The site on this bacterial matrixin-family metalloprotease poses a problem of mixed chemistry. A helix presents greasy side chains among charged ones, and beside it runs a strand with backbone groups available for hydrogen bonding. A nanobody has to cover the nonpolar surface without leaving those polar groups short of partners.

Target sequence: MTKIYLIVFLSIMLISCAKEPKRIGIQPYGNINDKTIFDITETLQQTYQMDVIVLTERELPEHAFINIKSPRYRADSLLKDLIRQKPDSIDYVLGITARDISTTKRQPDGQIKQPVHTYQDWGIFGLAYRPGESCIVSTHRLAHKEPTIYLSRLQKVAVHEIGHNLGLAHCPTAKCVMQDAVESIQTVDQANLKLCDQCQQRI

Starting nanobody: QVQLVESGGGLVQPGGSLRLSCAASRSLSDFIYMGWYRQAPGKERESVASHFGSSYIEYADSVKGRFTISRDNAKNTVYLQMNSLKPEDTAVYYCTTFARGGRGPSWGQGTQVTVSS

In silico complex, binder last:
């Protein structure tokens, strides 16, 4: 009796400890190069030790489109659509688009940053809920003539936005991939493609 | 599920040539990635040649100019043409693919290539 219960208990504990890894879904919007998708997939799998699934391509939702200063898609609207469309088998979804994306820049009190005409529709590299289940990355502002620099930028932004989904804040540690870019491509270029030890411990 | 069947391995003298084949159970247009890896005894598996989508190709530095990856869409087959073979090319060669909507890469069983005098 007692030995039988111990064996069953150990089996249950072993089954419980063998949880399936969490899954990241890559949601391509429009015509995204297959090498780009593969490289992001590999990077996220190596960084976070999660399974990565490439979802079927979708069109960007028309209701997210805006053209005040230039043709852009509202990143906040994309985050909501990504959540609504996310398969139940996916824990985090990262959208990738070659189109420009934007958000409203706000002060800590929630007011639009001044001057309003500049910040109500502000171009960005990416956006994520923190914590949350969706993020979006645009290649539009990451372009570079050197393919290795372009890829490095995209890998860092993708890792950064998934880091936010996992609950990581911007990190004060120099060269941490969770460092605040402050809309600066130079900060992205100077960061390492890795979490610092402190950020790694928190996830 | 994707099934991959490799063939064309064998024993060859240094300076010789072999052509490896990988027949896929699905249309090659379904894959974002198809490629060849190799593993020598006591070494880690390493990428040899990679075909991304319809046209973008990369090679490991150690095989550039000697190996050529290609594909035949009608036969759902990917090839690795290996020329000017060296003893250090001795390994088990694996075909691998990554399909849209798939979980992780699919791997073939591997084919042995031995380069020896």
């Amino acid at each position: 009796m007692t030995k039988i219960y111990l064996i069953v208990f150990l089996s249950i504990m072993l089954i419980s400890c063998a949880k399936e890894p969490k899954r990241i879904g890559i949601q391509p919007y429009g015509n995204i190069n297959d090498k780009t998708i593969f490289d992001i997939t590999e990077t996220l799998q190596q960084t976070y030790q999660m399974d990565v699934i490439v979802l079927t391509e979708r069109e960007l939702p028309e209701h997210a489109f805006i053209n005040i200063k230039s043709p852009r898609y509202r990143a906040d609207s994309l985050l909501k659509d990504l959540i609504r469309q996310k398969p139940d088998s996916i824990d985090y979804v990262l959208g990738i688009t070659a189109r420009d994306i934007s958000t409203t820049k706000r002060q800590p009190d929630g007011q639009i940053k001044q001057p309003v005409h500049t910040y109500q529709d502000w171009g960005i590299f990416g956006l994520a809920y923190r914590p949350g289940e969706s993020c979006i990355v645009s290649t539009h502002r990451l372009a570079h003539k050197e393919p290795t620099i372009y890829l490095s930028r995209l890998q860092k932004v993708a890792v950064h936005e998934i880091g936010h989904n996992l609950g990581l804040a911007h990190c004060p540690t120099a060269k941490c991939v969770m460092q605040d870019a402050v809309e600066s491509i130079q900060t992205v270029d100077q960061a390492n493609l890795k979490l610092c030890d402190q950020c790694q411990q928190r996830i | 599920q994707v099934q991959l069947v490799e063939s064309g391995g064998g024993l060859v003298q240094p300076g010789g040539s072999l052509r490896l084949s990988c027949a896929a159970s699905r249309s090659l247009s379904d894959f974002i990635y198809m490629g060849w890896y190799r593993q020598a005894p006591g070494k880690e598996r390493e990428s040899v040649a990679s075909h991304f989508g319809s046209s973008y190709i990369e090679y490991a530095d150690s095989v550039k100019g000697r190996f050529t990856i290609s594909r035949d869409n009608a036969k759902n087959t990917v090839y690795l043409q290996m020329n000017s073979l060296k003893p250090e090319d001795t390994a088990v060669y694996y075909c691998t693919t990554f399909a849209r909507g798939g979980r992780g890469p699919s791997w073939g069983q591997g084919t042995q290539v031995t380069v020896s005098s």

Numbering is sequential along each chain, rather than following an antibody scheme. All structures and binding effects here are computed predictions, not measurements.

Initially, binder Ile32, Tyr33, Phe52 and Phe98 gather around target Phe38. Binder Glu58, Arg100 and Arg103 form salt bridges with target Lys35, Asp34 and Asp51, respectively. Each variant modifies the template, the best design so far, and is compared with it.

## Variant 1

Gly101Glu, in CDR3, makes the modelled interaction much stronger. The glycine made a backbone hydrogen bond to target Val54; the glutamate instead lies against target Thr56 and hydrogen-bonds to it. Binder Tyr37 and Phe98 also pick up packing on target Glu42 and Ile37, so the benefit may extend beyond the new polar contact. This becomes the template.

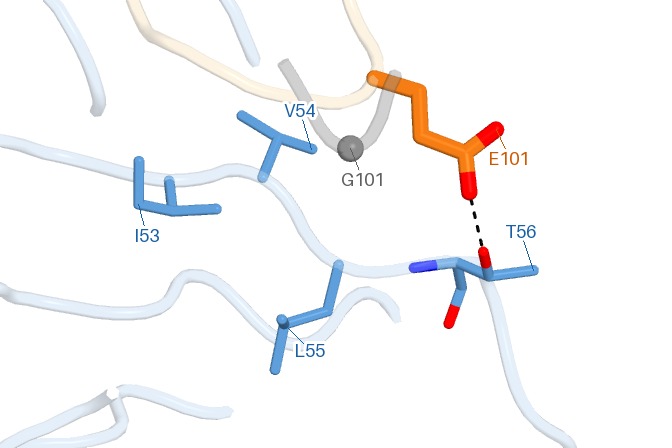
Gly101Glu beside target Val54 and Thr56, with the old side chain gray, the new one orange and target residues blue. The close-ups each come from a single predicted structure, whose polar contacts are dashed; a bond that most other predictions lack is treated as absent in the text.

## Variant 2

With Phe52Tyr and Ser54Asp in CDR2 and Pro105Leu in CDR3, the modelled interaction weakens sharply. Tyr52 adds target Asp34 to its packing on Lys35 and Phe38, while neither residue at binder position 54 makes steady contact. Pro105 rested on target Phe38, Thr41 and Glu42, but leucine keeps only Phe38. Reduced coverage of the helix may contribute, though the substitutions are not separated here.

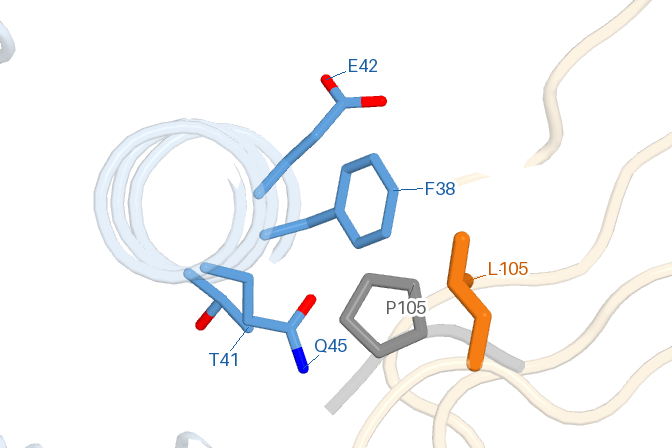
Pro105Leu near target Phe38, Thr41, Glu42 and Gln45.

## Variant 3

Pro105Leu alone gives a weaker modelled interaction. Leucine retains target Phe38 and Glu42 but loses Thr41, and the salt bridge from binder Glu58 to target Lys35 disappears. In this template, the compact, rigid proline seems to seat the loop better against the helix.

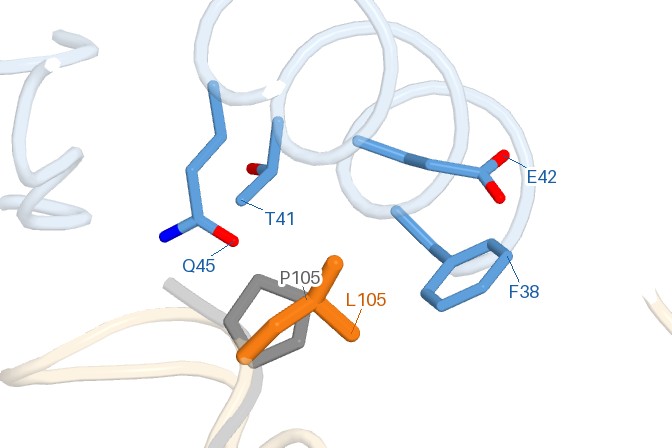
Pro105Leu by target Phe38, Thr41 and Glu42, with the old binder laid onto the new pose.

## Variant 4

Combining Glu58Ile in CDR2 with Pro105Ser leaves the modelled interaction much weaker. No reliable binding arrangement emerges, so new contacts cannot be read. Isoleucine cannot replace the salt bridge to target Lys35, and serine offers the helix less nonpolar surface than proline; either could matter.

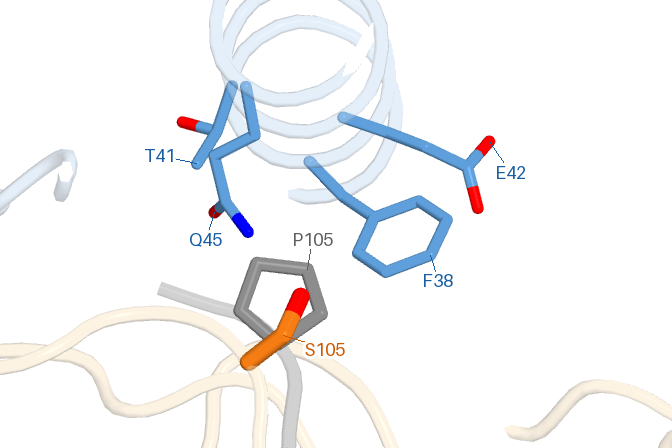
Pro105Ser with target Phe38, Thr41, Glu42 and Gln45.

## Variant 5

Phe52Tyr and Ser54Asp, together with the reversion Glu101Gly, weaken the modelled interaction considerably. Tyr52 touches the same target residues as phenylalanine did, and Asp54 finds no steady partner. Gly101 trades target Thr56 for its old backbone bond to Val54. The nanobody shifts, surrendering the packing that binder Tyr37 and Phe98 gained in variant 1, which is consistent with Glu101 supporting that placement.

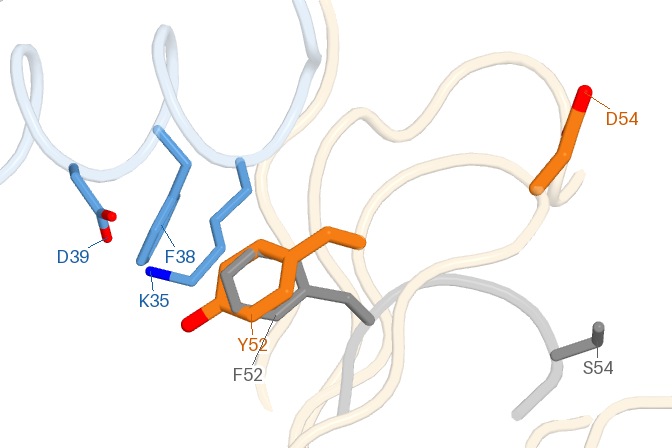
Phe52Tyr and Ser54Asp near target Lys35, Phe38 and Asp39.

## Variant 6

When Phe52Tyr and Ser54Asp are the only substitutions, the modelled interaction is weaker. Tyr52 gains a hydrogen bond to target Lys35 but leaves Phe38, and Asp54 again has no lasting contact. An exposed hydrogen bond may be poor compensation for aromatic packing. The loss is milder than in variants 2 and 5, suggesting that Pro105Leu and Glu101Gly each added a cost there.

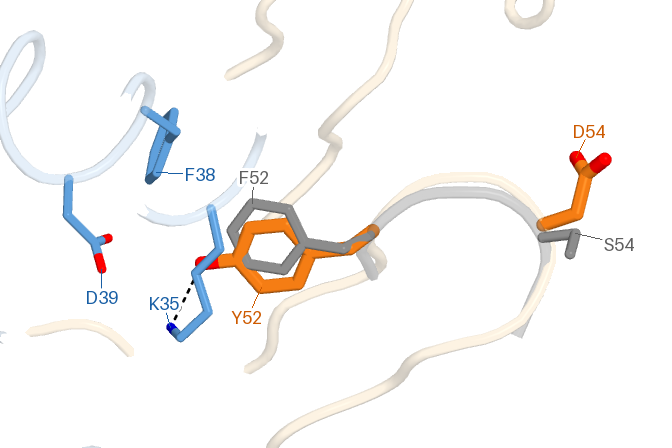
Phe52Tyr and Ser54Asp alongside target Lys35, Phe38 and Asp39.

## Variant 7

A much weaker modelled interaction follows from Phe52Tyr, Arg100Gln and Glu101Lys. The placement is too uncertain to assign contacts. In the template, Arg100 pairs with target Asp34, bonds to the backbone of target Ile32 and leans on Ile37, while Glu101 engages Thr56. Removing one charge and reversing its neighbour plausibly unsettles CDR3, but no single substitution can be blamed.

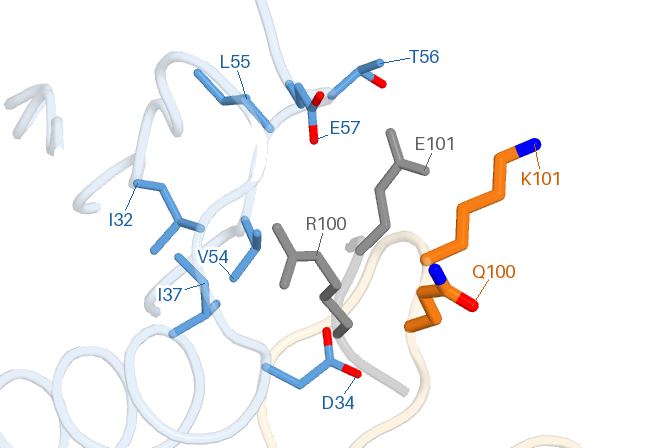
Arg100Gln and Glu101Lys near target Asp34, Ile37 and Thr56, with the variant laid onto the earlier design's pose.

## Variant 8

Phe52Leu, Gly102Ser and Arg103Leu greatly weaken the modelled interaction. The prediction settles on no dependable pose. The substitutions remove an aromatic ring from target Lys35 and Phe38, add a side chain where glycine bonded to the target Val54 backbone, and eliminate the salt bridge to target Asp51. Both helix and strand contacts may therefore suffer.

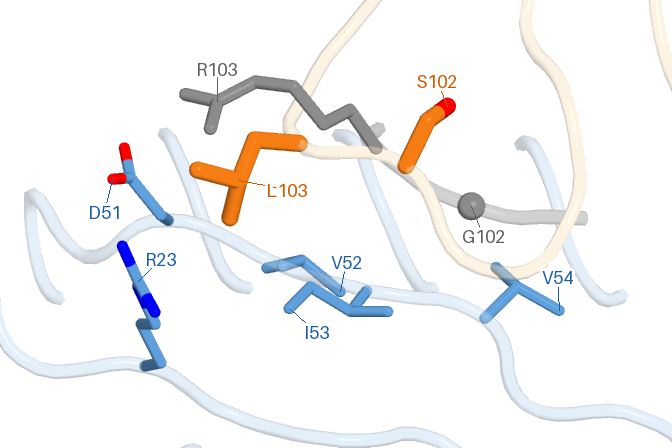
Arg103Leu and Gly102Ser beside target Arg23, Asp51 and Val54.

## Variant 9

Ser54Asp, Phe98Lys and Pro105Leu together strengthen the modelled interaction. Phe98 covered target Ile37, Phe38, Thr41 and Val54; lysine keeps Phe38 and hydrogen-bonds to the backbone of target Val52. Its hydrocarbon stem and terminal amine suit a boundary between nonpolar and polar surfaces. Leu105 touches only Phe38, and Asp54 still lacks a steady partner.

The nanobody repositions, bringing its Ile32 onto target Phe38 and its Arg100 backbone into a hydrogen bond with target Val54. Since Leu105 alone was unfavorable, Lys98 is a tempting explanation, but it is never tested alone. All three substitutions enter the template.

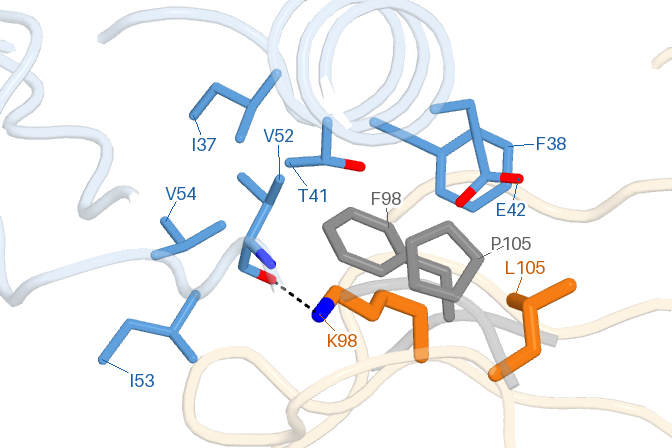
Phe98Lys and Pro105Leu around target Phe38, Thr41, Val52 and Val54.

## Variant 10

With Ile32Arg in CDR1, Lys98Pro and Gly102Glu, the modelled interaction becomes far weaker. No trustworthy pose is available to explain why. Arginine puts charge where isoleucine packed on target Asp34 and Phe38, proline cannot reproduce lysine's bond to Val52, and glutamate adds bulk where glycine only grazed target Val52 and Ile53.

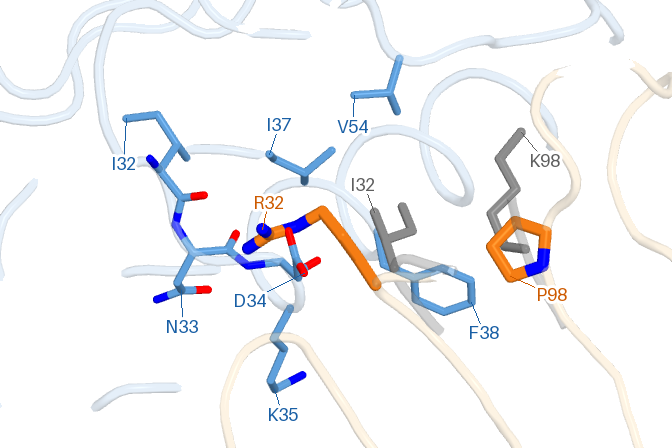
Ile32Arg and Lys98Pro near target Asp34, Ile37 and Phe38, with the variant laid onto the earlier design's pose.

## Variant 11

Arg100Phe leaves the modelled interaction essentially unchanged. The salt bridge to target Asp34 goes, but packing and backbone hydrogen bonding with target Val54 persist, and binder Ile32 gains contact with target Ile37. The charge appears dispensable here, or its loss is offset by packing. The template keeps arginine.

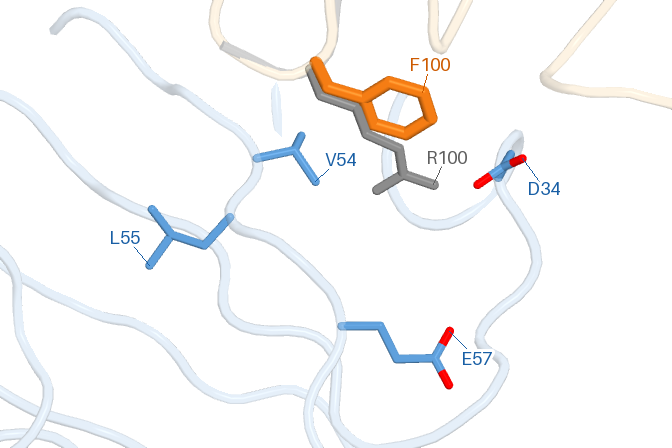
Arg100Phe among target Asp34, Val54, Leu55 and Glu57.

## Variant 12

Phe52Tyr with Ser55Gly makes the modelled interaction far stronger. Tyr52 extends its packing from target Lys35 and Phe38 to Asp34. Neither serine nor glycine at binder position 55 makes steady contact, yet neighbouring Gly53 and Asp54 now hydrogen-bond to target Asp34. Glycine's backbone freedom may let CDR2 turn toward the helix, although its contribution cannot be separated from tyrosine's. Both are carried forward.

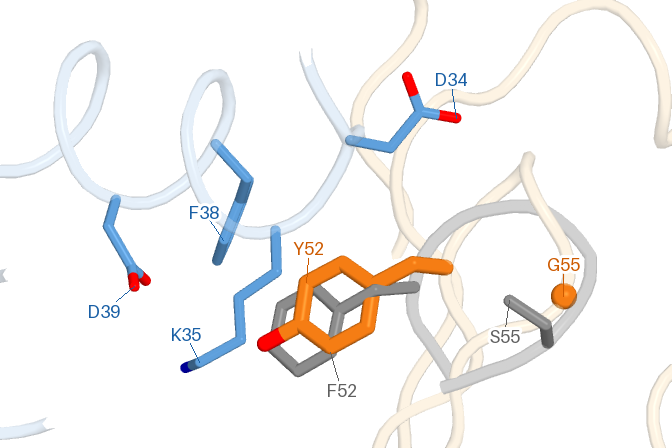
Phe52Tyr and Ser55Gly by target Asp34, Lys35, Phe38 and Asp39.

## Variant 13

The modelled interaction is much weaker with Tyr52Phe and Arg103Tyr. Phe52 keeps the same target partners. Tyr103 packs on target Met50 and Asp51, whereas arginine touched Asp51 and sat near the like charge of target Arg23. Binder Lys98 even gains a hydrogen bond to target Gln45. These contacts do not explain the decline, and either substitution could be responsible.

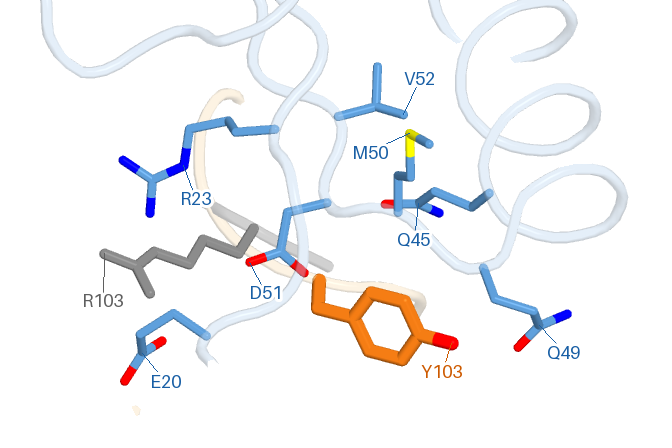
Arg103Tyr near target Arg23, Gln45, Met50 and Asp51.

## Variant 14

Asp54Ser on its own weakens the modelled interaction. Serine preserves packing and a backbone hydrogen bond to target Asp34, but the bond to that residue's own backbone is lost, as is the bond from binder Gly53. In this loop arrangement, aspartate's hydrogen bonding apparently outweighs the cost of adjacent negative charges.

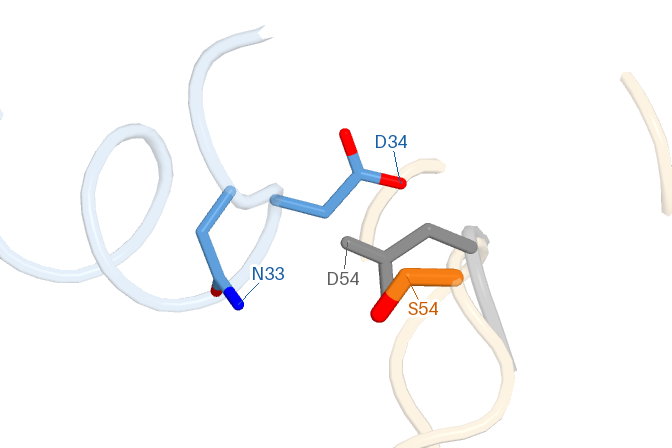
Asp54Ser next to target Asn33 and Asp34.

## Variant 15

Ile32Tyr, Gly53His and Arg103His produce a far weaker modelled interaction. The binding geometry is unresolved. Larger side chains could crowd the spots where Ile32 meets target Asp34 and Phe38 and where Gly53 bonds to Asp34, while histidine has less reach than arginine toward target Asp51. Their separate effects remain unknown.

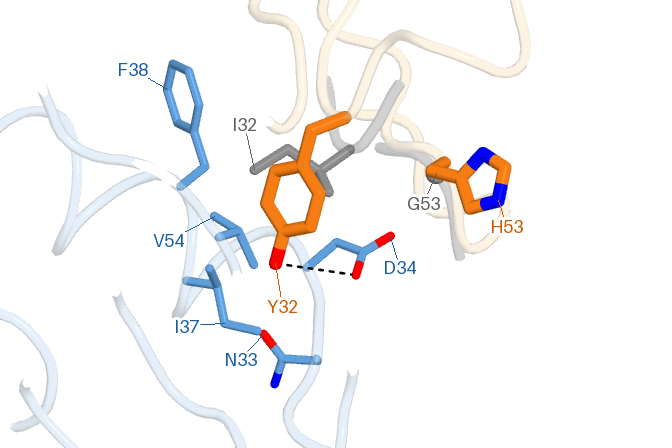
Ile32Tyr and Gly53His around target Asp34, Ile37 and Phe38.

## What the target asks of a binder

The best design is variant 12, carrying Phe52Tyr, Ser54Asp, Ser55Gly, Phe98Lys, Gly101Glu and Pro105Leu. Its interface is confidently predicted, and its modelled interaction is much stronger than the starting nanobody's.

Final sequence: QVQLVESGGGLVQPGGSLRLSCAASRSLSDFIYMGWYRQAPGKERESVASHYGDGYIEYADSVKGRFTISRDNAKNTVYLQMNSLKPEDTAVYYCTTKAREGRGLSWGQGTQVTVSS

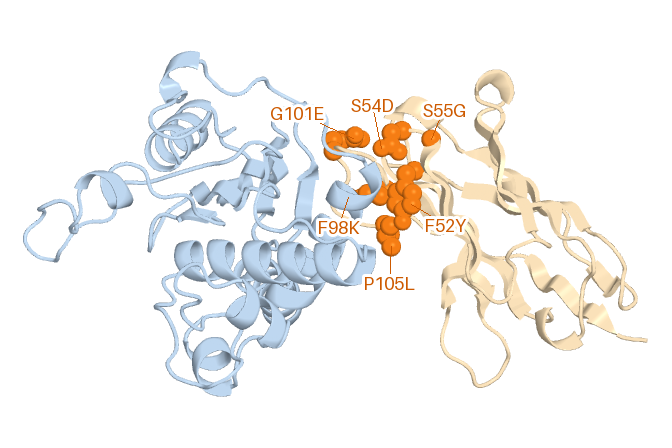
The final complex, with the target pale blue, the binder pale orange and side chains that differ from the start as orange spheres.

The predictions favor surrounding target Phe38 with nonpolar surface, supplied by binder Ile32, Tyr33, Tyr52, Leu105 and the stem of Lys98. Target Lys35 is met by aromatic Tyr52 and Tyr56 and acidic Glu58. At target Asp34, they favor close hydrogen bonding from binder Gly53 and Asp54, in a loop that also carries Gly55.

Along the target strand, the preferred arrangement has Lys98 bonding to the Val52 backbone, Arg103 against Asp51, and binder position 100, whether arginine or phenylalanine, bonding through its backbone to Val54. Glu101 helps when introduced, though it has no steady contact in the final complex.

The predictions argue against serine at binder position 54 in the final loop, and against combinations that enlarge Gly53 or Gly102, replace Ile32, or remove the charge of Glu58 or Arg103, though those substitutions are never isolated. Context matters throughout: Tyr52, Asp54 and Leu105 each appear in variants predicted to be weaker before finding a place in a stronger one.